User: The target is a phytanoyl-CoA dioxygenase family protein from Actinomycetes: MSEPEFTDSAGTPALRAAYDALVGPGRWRPRIGMGSFPIRFPHTGAPGDDGWHVEASFAGPDDGPRLSVRSRGRALLLLVLYTDVGPDDAPTLLRPGSHHEVARLLAPHGDDGADWAELCRRAVPATAHLPEVAATGRAGDVYLVHPFVVHRAQPMGAGARGPRIIAQPPLEPAREHAFDLDDPRSPAERVVCEALGR
The starting binder is an antibody Fv: VH: QLQLQESGPGLVKPSETLTLTCTVSGGSISEGYDAWVWIRQPPGKGLEWIGHIYFFGFSSYNPSLKSRVTVSVDTSKNQFSLKLNSVAATDTALYYCARQGRLDGHRAFDIWGQGTLVTVSS VL: QSALTQPASVSGSPGQSITISCTGTSSILGEHTVVSWYQQHPGKAPELMIYKNSKRASGVSDRFSGSKSGNTASLTISGLQAEDEADYYCSSRAAWFTWVFGGGTKLTVL

Structure prediction before any mutation:
Amino acid sequence: MSEPEFTDSAGTPALRAAYDALVGPGRWRPRIGMGSFPIRFPHTGAPGDDGWHVEASFAGPDDGPRLSVRSRGRALLLLVLYTDVGPDDAPTLLRPGSHHEVARLLAPHGDDGADWAELCRRAVPATAHLPEVAATGRAGDVYLVHPFVVHRAQPMGAGARGPRIIAQPPLEPAREHAFDLDDPRSPAERVVCEALGR
Amino acid sequence: QLQLQESGPGLVKPSETLTLTCTVSGGSISEGYDAWVWIRQPPGKGLEWIGHIYFFGFSSYNPSLKSRVTVSVDTSKNQFSLKLNSVAATDTALYYCARQGRLDGHRAFDIWGQGTLVTVSS
Amino acid sequence: QSALTQPASVSGSPGQSITISCTGTSSILGEHTVVSWYQQHPGKAPELMIYKNSKRASGVSDRFSGSKSGNTASLTISGLQAEDEADYYCSSRAAWFTWVFGGGTKLTVL
């Protein structure tokens, strides 16, 4: 259940301008809820969802998680910090640049998309050489992440001082498919076309 | 053919950590797209999904247990394991390992171990 | 407790047909969600019977059939036999990467 304050935190004028810049005006729509709120406490064991993966964005006819090269159902991955997140506060780890390899792996599957586990089996090792970035920041910070970026959760470090609270909602596309690869007008679309040599 | 066998202690004291291991034979954890799953059943009660892991390290857990549970994989030994911290009497159950296979795209629990009873008692 | 509701028990006589229901919410067992069914004899591990709402697992008798309509999945056993006496569980995806079982149904044959 979303509260108006949470929904408002993802819809500020600055964030809407950023969504327009990255995805395009009229190419995204507001989200009613913020999804799940992963919470981490100091000294807890390994978190769930802590392996490297790409975010699935729709369910196939078999109810299996999928994603597709035109990014059905997801214009961006948002990562919203509700608490200050330092290096020991279990920041999300990201592999910048991994979206290029994911795009290439998705292309043969067309709009039907790839099975999520099949894609991750290939994408995770294929991007293991890339540098990692920790999504640290202050409460109220928002990371705007390409939907194909490989990422993971991680456990709290020894110096953690309190709970970490974040949300990872999608930025929803205005249409079924977020990307028009025949007429790419946004940075999010262009990086996919560049990865595919188009 | 693929077989799964649970191993671990049958008795654990309250507040301690339960560790169970599932040995996979007749197939490889690192091949295919299957998830490797822990499911438990308290005496006289129904089945409870605990969590699963893929060989590449992605895991997911039952929200009610997420703060206490870890599933891990050791591909060199062809095993996967359950670690449940801070156990209580309510964690007494038969613990099953299982494969969550992909059957015509659907993810279902198609191969099960025989189960191992774990009693939490002081 | 479970997001999937099953009757606690059902019974039938040899040769009859019986149906076990599994009802969820629209978010758990909606139009595009698929269900699997498991049989568990006393003292044994569960076995997969039905997947993808209606497909029989390998080796499962054609007396077992599954269907789903709205938020309710059904397992039907025709020509009931003594060996069908067991507990039956449905399962479905509860969230993106989590699963749930129904509470289980004990089938008694006479």
């Amino acid at each position: 259940m979303s509260e108006p304050e949470f929904t408002d935190s993802a819809g500020t004028p600055a964030l809407r301008a950023a969504y327009d810049a990255l995805v395009g005006p009229g190419r995204w729509r507001p989200r009613i809820g913020m999804g799940s709120f992963p919470i981490r406490f100091p000294h807890t064991g390994a978190p769930g969802d802590d392996g490297w993966h790409v975010e699935a964005s729709f369910a196939g006819p078999d109810d299996g998680p999928r994603l597709s090269v035109r990014s059905r159902g997801r214009a961006l991955l948002l990562l919203v910090l509700y608490t200050d997140v330092g290096p020991d506060d279990a920041p999300t780890l990201l592999r910048p640049g991994s979206h290029h390899e994911v795009a290439r792996l998705l292309a043969p599957h067309g709009d039907d998309g790839a099975d999520w586990a099949e894609l991750c089996r290939r994408a995770v090792p294929a991007t293991a050489h890339l540098p990692e970035v920790a999504a640290t920041g202050r409460a109220g910070d928002v990371y705007l992440v390409h939907p194909f970026v490989v990422h993971r959760a991680q456990p709290m470090g020894a110096g953690a001082r309190g709970p970490r609270i974040i949300a990872q909602p999608p930025l929803e596309p205005a249409r079924e498919h977020a990307f028009d690869l025949d007429d790419p007008r946004s940075p999010a679309e262009r990086v996919v076309c560049e990865a595919l040599g188009r | 053919q693929l077989q799964l066998q649970e191993s671990g202690p049958g008795l654990v004291k309250p507040s301690e950590t339960l560790t169970l291991t599932c040995t996979v034979s007749g197939g490889s954890i690192s091949e295919g797209y299957d998830a490797w799953v822990w499911i438990r059943q308290p005496p006289g009660k129904g089945l409870e999904w605990i969590g699963h892991i893929y060989f590449f390290g992605f895991s997911s857990y039952n929200p009610s247990l997420k703060s206490r549970v870890t599933v891990s994989v050791d591909t060199s030994k062809n095993q996967f394991s359950l670690k449940l911290n801070s156990v209580a009497a309510t964690d007494t159950a038969l613990y099953y390992c299982a494969r969550q296979g992909r059957l015509d795209g659907h993810r279902a629990f198609d191969i099960w171990g025989q189960g191992t009873l774990v009693t939490v008692s002081s | 407790q479970s997001a999937l509701t099953q009757p606690a028990s059902v019974s039938g006589s040899p040769g009859q047909s019986i149906t076990i229901s599994c009802t969820g919410t629209s978010s758990i067992l909606g139009e595009h969600t698929v269900v699997s069914w498991y049989q568990q004899h006393p003292g044994k591990a569960p076995e997969l019977m039905i997947y993808k709402n209606s497909k029989r697992a390998s080796g499962v008798s054609d007396r077992f059939s599954g269907s789903k309509s709205g938020n309710t999945a059904s397992l039907t056993i025709s020509g009931l036999q003594a060996e069908d006496e067991a507990d039956y569980y449905c399962s479905s995806r509860a969230a993106w990467f989590t699963w749930v079982f129904g509470g289980g149904t004990k089938l008694t044959v006479l």
Where do they meet?

Model: All structures and outcomes here are predicted, with no binding measurements behind them. Numbering is sequential along each chain; binder residues carry VH or VL, and unprefixed residues are the target's.

The site joins a mostly looped stretch, G45 to P65, with the helix after D115. Aromatics from VH CDR-H1 and CDR-H2 cover the helix around W116 and R121, while CDR-H3 arginines pair with D115 and E118. VL meets S57 to A59, P65 and the acidic D62 and D63. Each trial alters the template, the best design so far.

User: What do VH F58T, VL T33H and VL F97H do?

Model: The variant ranks far lower. In the template, VH F58 lies against H53 and W116, VL F97 against P65 and W116, and VL T33 against D63. No reliable pose emerges, so lost packing around W116 is only a plausible cause.

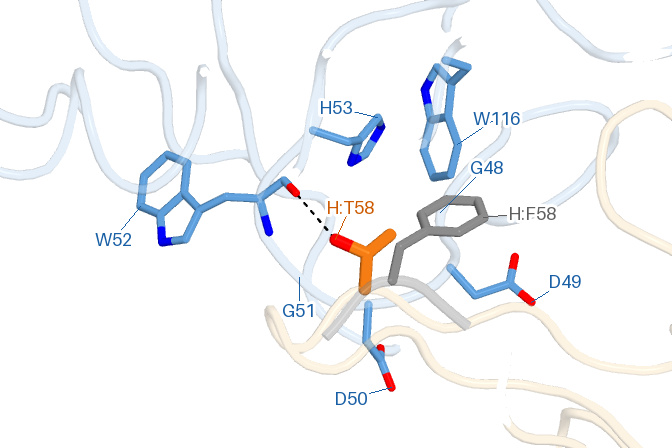
VH F58T near H53 and W116, with the old side chain gray, the new orange and target residues blue. These views use one predicted model apiece and draw its polar contacts as dashes; some don't hold up in repeat predictions, and the text doesn't count them.

User: And VH F55Y, VH G57S and VL F97V?

Model: Predicted affinity decreases. VH Y55 still meets R121, and VH S57 only grazes G51. VL V97 keeps W116 but loses P65, suggesting that valine is too short to span them, though its effect isn't isolated.

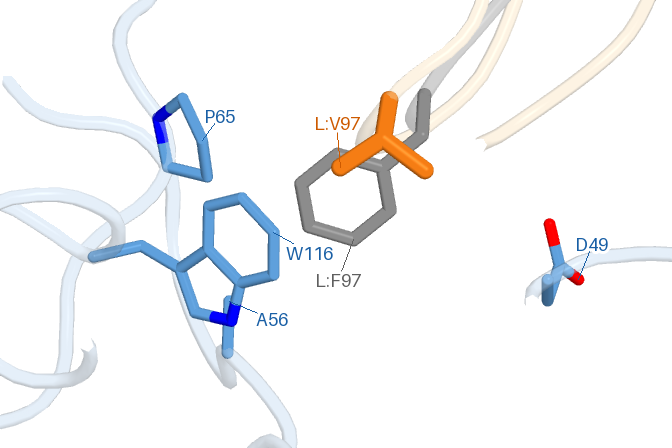
VL F97V with P65 and W116.

User: What about VH F56D with VL T33N?

Model: This is far less likely to bind, by the model. VH F56 rests on W116 and C120 in the template, and VL T33 on D63. The variant's placement is uncertain, but a carboxylate probably suits that nonpolar helix patch poorly.

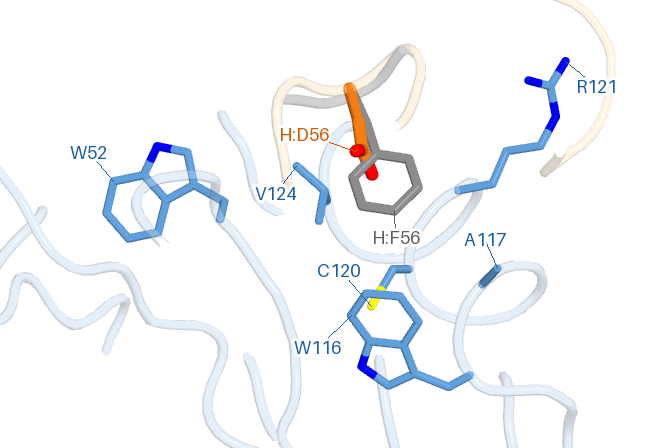
VH F56D overlaid on the template's pose, by W116 and C120.

User: VH R102S, VH D104G and VL W96Y?

Model: Predicted affinity falls sharply. Serine cannot replace VH R102's salt bridges to D115 and E118, and tyrosine offers less surface than VL W96 spreads over S57 to A59 and P65. VH D104 only skims D62. Without a dependable pose, the cause stays open.

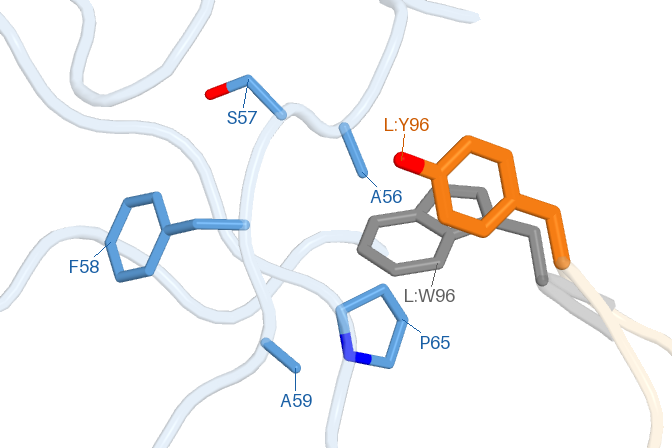
VL W96Y overlaid on the template's pose, by S57 to A59 and P65.

User: How do VH F58N and VL V34K fare?

Model: They rank far lower. The ring against H53 and W116 is gone, and lysine replaces the valine beside D63. Any charge attraction there seems insufficient, although the new contacts cannot be trusted.

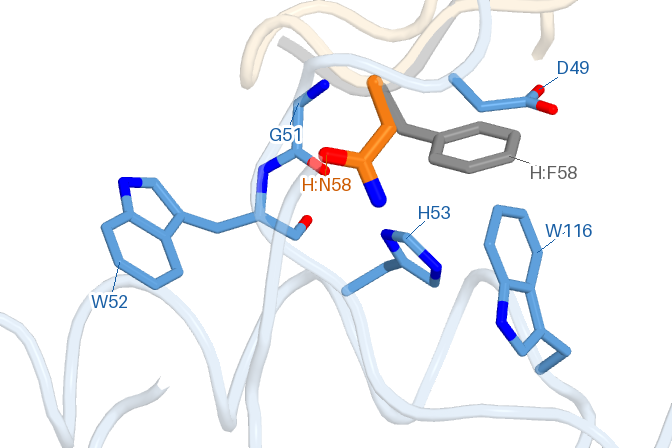
VH F58N overlaid on the template's pose, by H53 and W116.

User: VH F56Y with VH G57S?

Model: The pair is predicted to bind much more weakly. The model settles on no clear pose. A hydroxyl may fit badly against W116 and C120, or the loop may favor glycine's flexibility near D50 and G51.

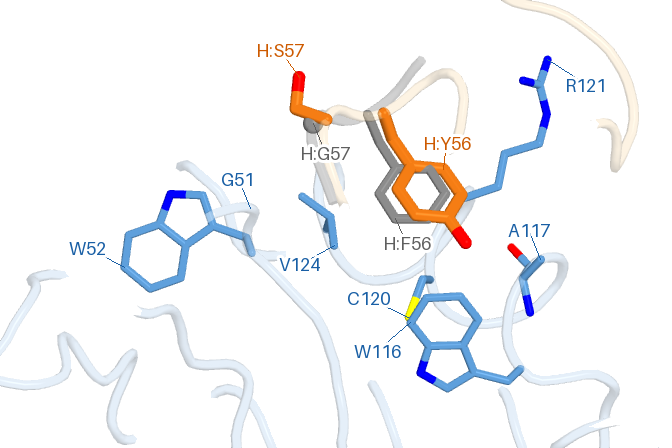
VH F56Y and VH G57S overlaid on the template's pose, by G51, W116 and C120.

User: What happens with VH Y33K, VH S60R and VL V34N?

Model: Binding is far less likely, by the model. In the template, VH Y33 covers A117, E118 and R121, VL V34 touches D63, and VH S60 has no consistent partner. The added positive charges might be unwelcome, but there is no credible pose to check.

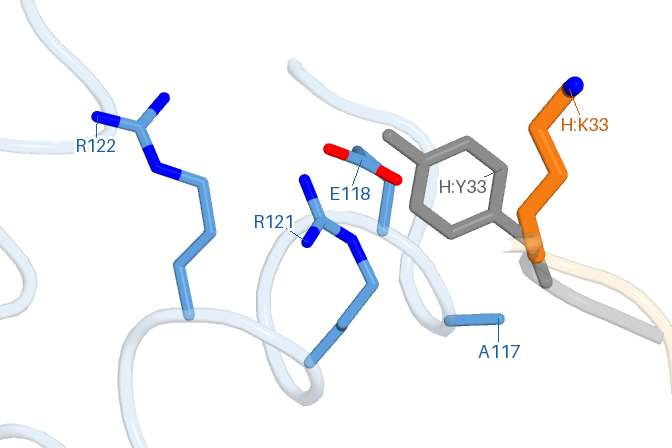
VH Y33K with A117, E118 and R121.

User: And VL H32R?

Model: Predicted affinity increases, and this becomes the template. Histidine hardly reaches D63, whereas arginine hydrogen-bonds to the backbone of A59 and G60, probably thanks to its length and guanidinium donors. Elsewhere VH F56 gains V124, and VL R93 loses its salt bridge to D63.

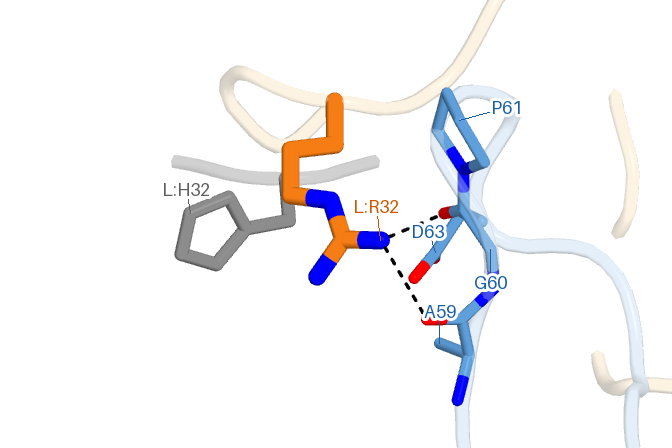
VL H32R with A59, G60 and D63.

User: VH F58K with VH R107I?

Model: This variant ranks lower. The pose changes: VH K58 pairs with E55, whereas the phenylalanine covers D49, H53 and W116. VH I107 meets P65, whereas the arginine skims D115 and A117. The new contacts apparently fail to compensate.

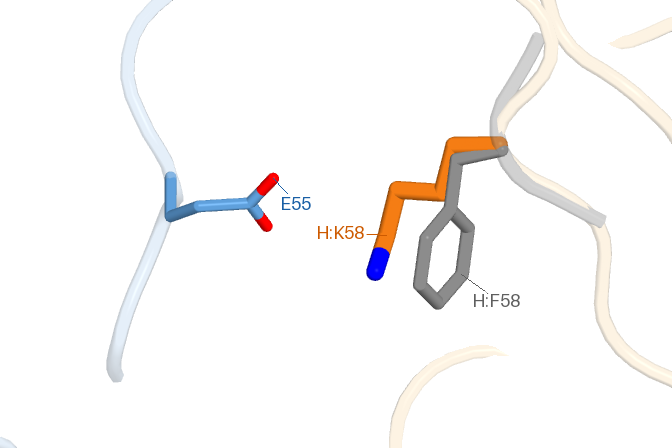
VH F58K near E55, with the template overlaid on the variant's pose.

User: What about VH S60G, VL A57P and VL A95G?

Model: The design is predicted to bind more tightly, so all three carry forward. VH S60's hydrogen bond to D49, present in the outgoing template, disappears, and neither VL position steadily touches the target. VH H106 and VL R93 gain D62, while VH S30 and VH G32 lose backbone bonds to R121. These contacts don't clearly explain the gain.

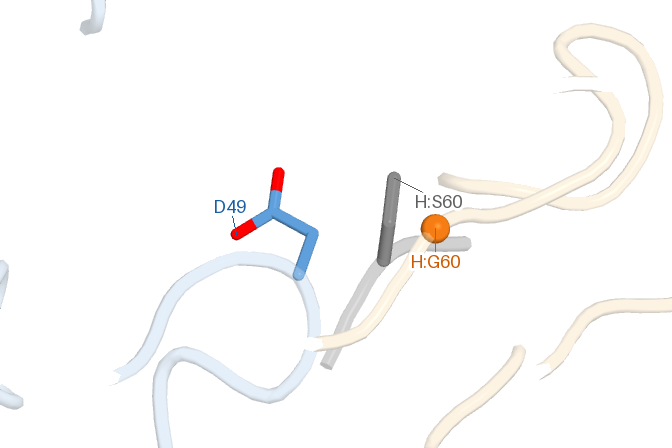
VH S60G beside D49.

User: VH F56E and VL W96I?

Model: Predicted affinity decreases steeply. Charge replaces the ring on W116, C120, R121 and V124, and isoleucine replaces the indole across A56 to A59, G64 and P65. Either could hurt; the resulting pose is unresolved.

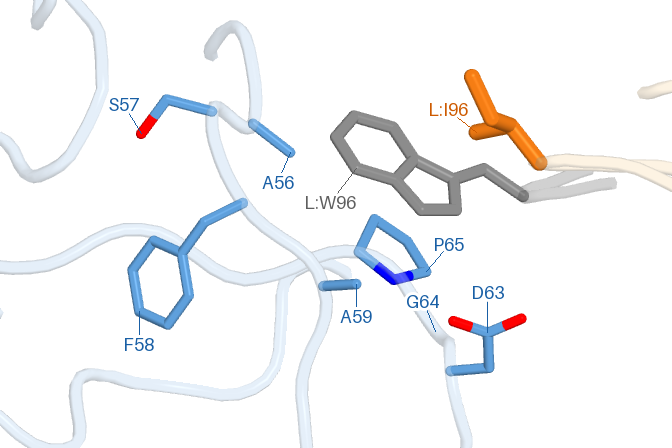
VL W96I overlaid on the template's pose, by A56 to A59 and P65.

User: What does VL R32S do?

Model: It ranks lower. Serine hydrogen-bonds to D63 but gives up the backbone of A59 and G60, which supports the idea that arginine's reach matters.

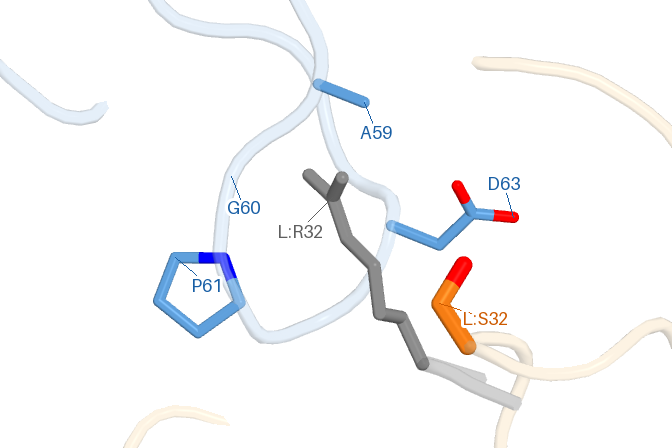
VL R32S with A59, G60 and D63.

User: And VL R32H with VL R93Y?

Model: Much weaker binding is predicted. The mutations remove the arginine bonded to A59 and G60 and the one paired with D62, and no convincing pose remains. Losing positive charge beside this acidic loop is a likely reason.

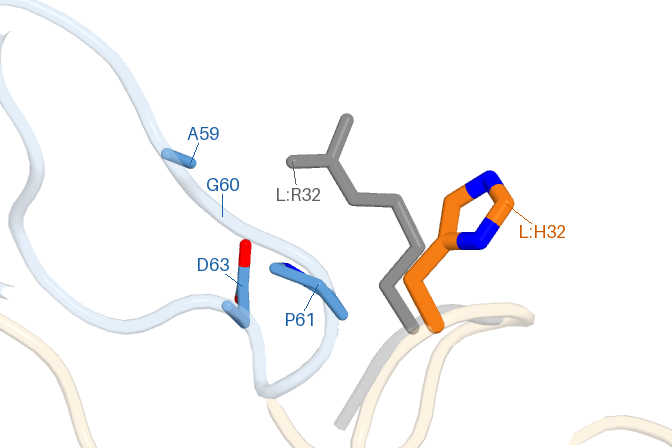
VL R32H overlaid on the template's pose, by A59, G60 and D63.

User: VH Y33D with VH G60S?

Model: This is more likely to bind, by the model, and becomes the template. VH S60 regains its hydrogen bond to D49. VH D33 keeps A117, loses packing on E118 and R121, and sits near the like charges of D115 and E118. The restored bond may outweigh that repulsion, but neither mutation is tested alone.

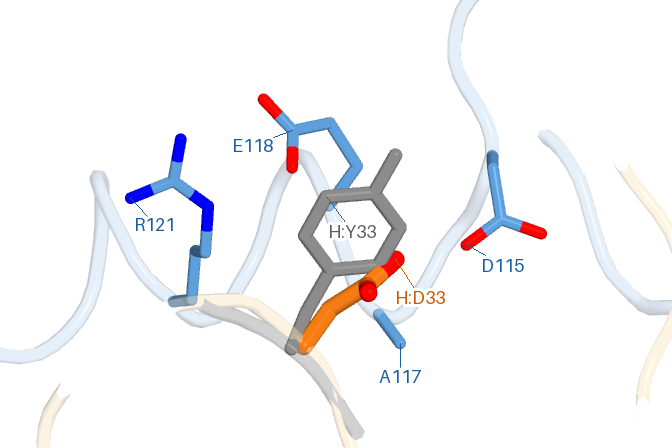
VH Y33D with D115, A117, E118 and R121.

User: How about VH F55S and VH H106K?

Model: Predicted affinity is about unchanged, and the template stays. VH S55 just brushes R121, where phenylalanine covers R121 and P125, and VH K106 meets D62 as histidine does. The VH F55 ring seems dispensable, unless the mutations offset each other.

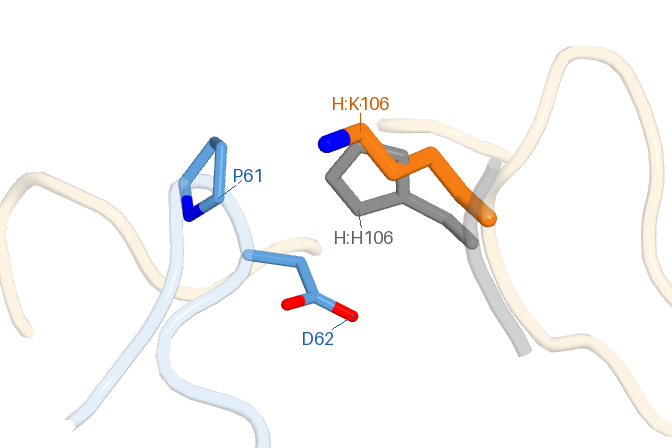
VH H106K with P61 and D62.

User: VH Y54F, VH F55D and VL W96I?

Model: Together they rank lower. VH F54 keeps W116 and A117, and VH D55 trades packing for a salt bridge to R121. VL I96 retains only P65 from tryptophan's broad footprint, a plausible though unisolated cause.

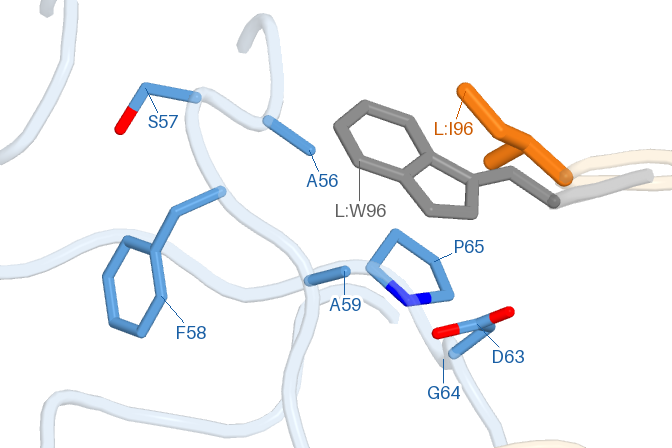
VL W96I with A56 to A59, G64 and P65.

User: And VH D33V with VH F58R?

Model: The variant is predicted to bind more weakly. VH V33 removes the charge conflict and touches A117, E118 and R121. VH R58 keeps H53 and W116, exchanging D49 packing for a bond to the D50 backbone. These contacts look reasonable, so the cost may lie elsewhere: VH R102 loses a salt bridge to D62, and VL W96 loses G64.

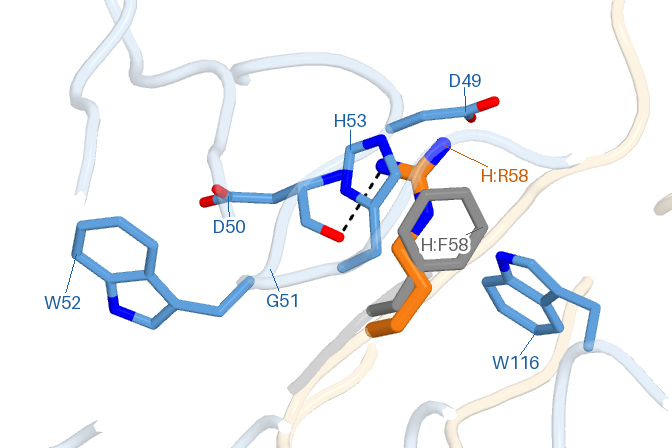
VH F58R with D50, H53 and W116.

User: Which design ranks highest overall?

Model: The template carrying VH Y33D, VL H32R, VL A57P and VL A95G ranks far above the start, with a confidently predicted interface: VH: QLQLQESGPGLVKPSETLTLTCTVSGGSISEGDDAWVWIRQPPGKGLEWIGHIYFFGFSSYNPSLKSRVTVSVDTSKNQFSLKLNSVAATDTALYYCARQGRLDGHRAFDIWGQGTLVTVSS VL: QSALTQPASVSGSPGQSITISCTGTSSILGERTVVSWYQQHPGKAPELMIYKNSKRPSGVSDRFSGSKSGNTASLTISGLQAEDEADYYCSSRAGWFTWVFGGGTKLTVL

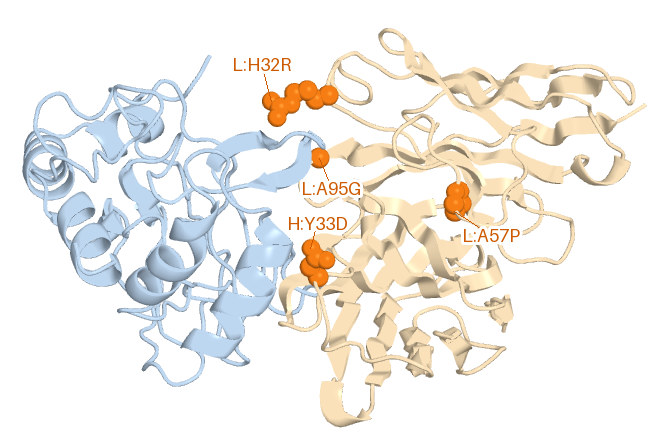
The final complex, target pale blue and binder pale orange, with side chains that differ from the start as orange spheres.

User: What does this target want from a binder?

Model: The predictions favor aromatics around W116, particularly phenylalanine at VH 56, VH 58 and VL 97, and tryptophan at VL 96 across A56 to A59 and P65. Around that core they favor arginines: VL R32 for the A59 and G60 backbone, VL R93 for D62, and VH R102 for D62 and D115. VH S59 and VH S60 add hydrogen bonds at D49 and D50, while VH 55 and VH 106 appear more tolerant.

They disfavor polar or charged replacements at VH 56 and VH 58, serine at VH 57, smaller side chains at VL 96 and VL 97, and removing those arginines. Only VL 32 is varied alone, so the other preferences are inferred from combined mutations.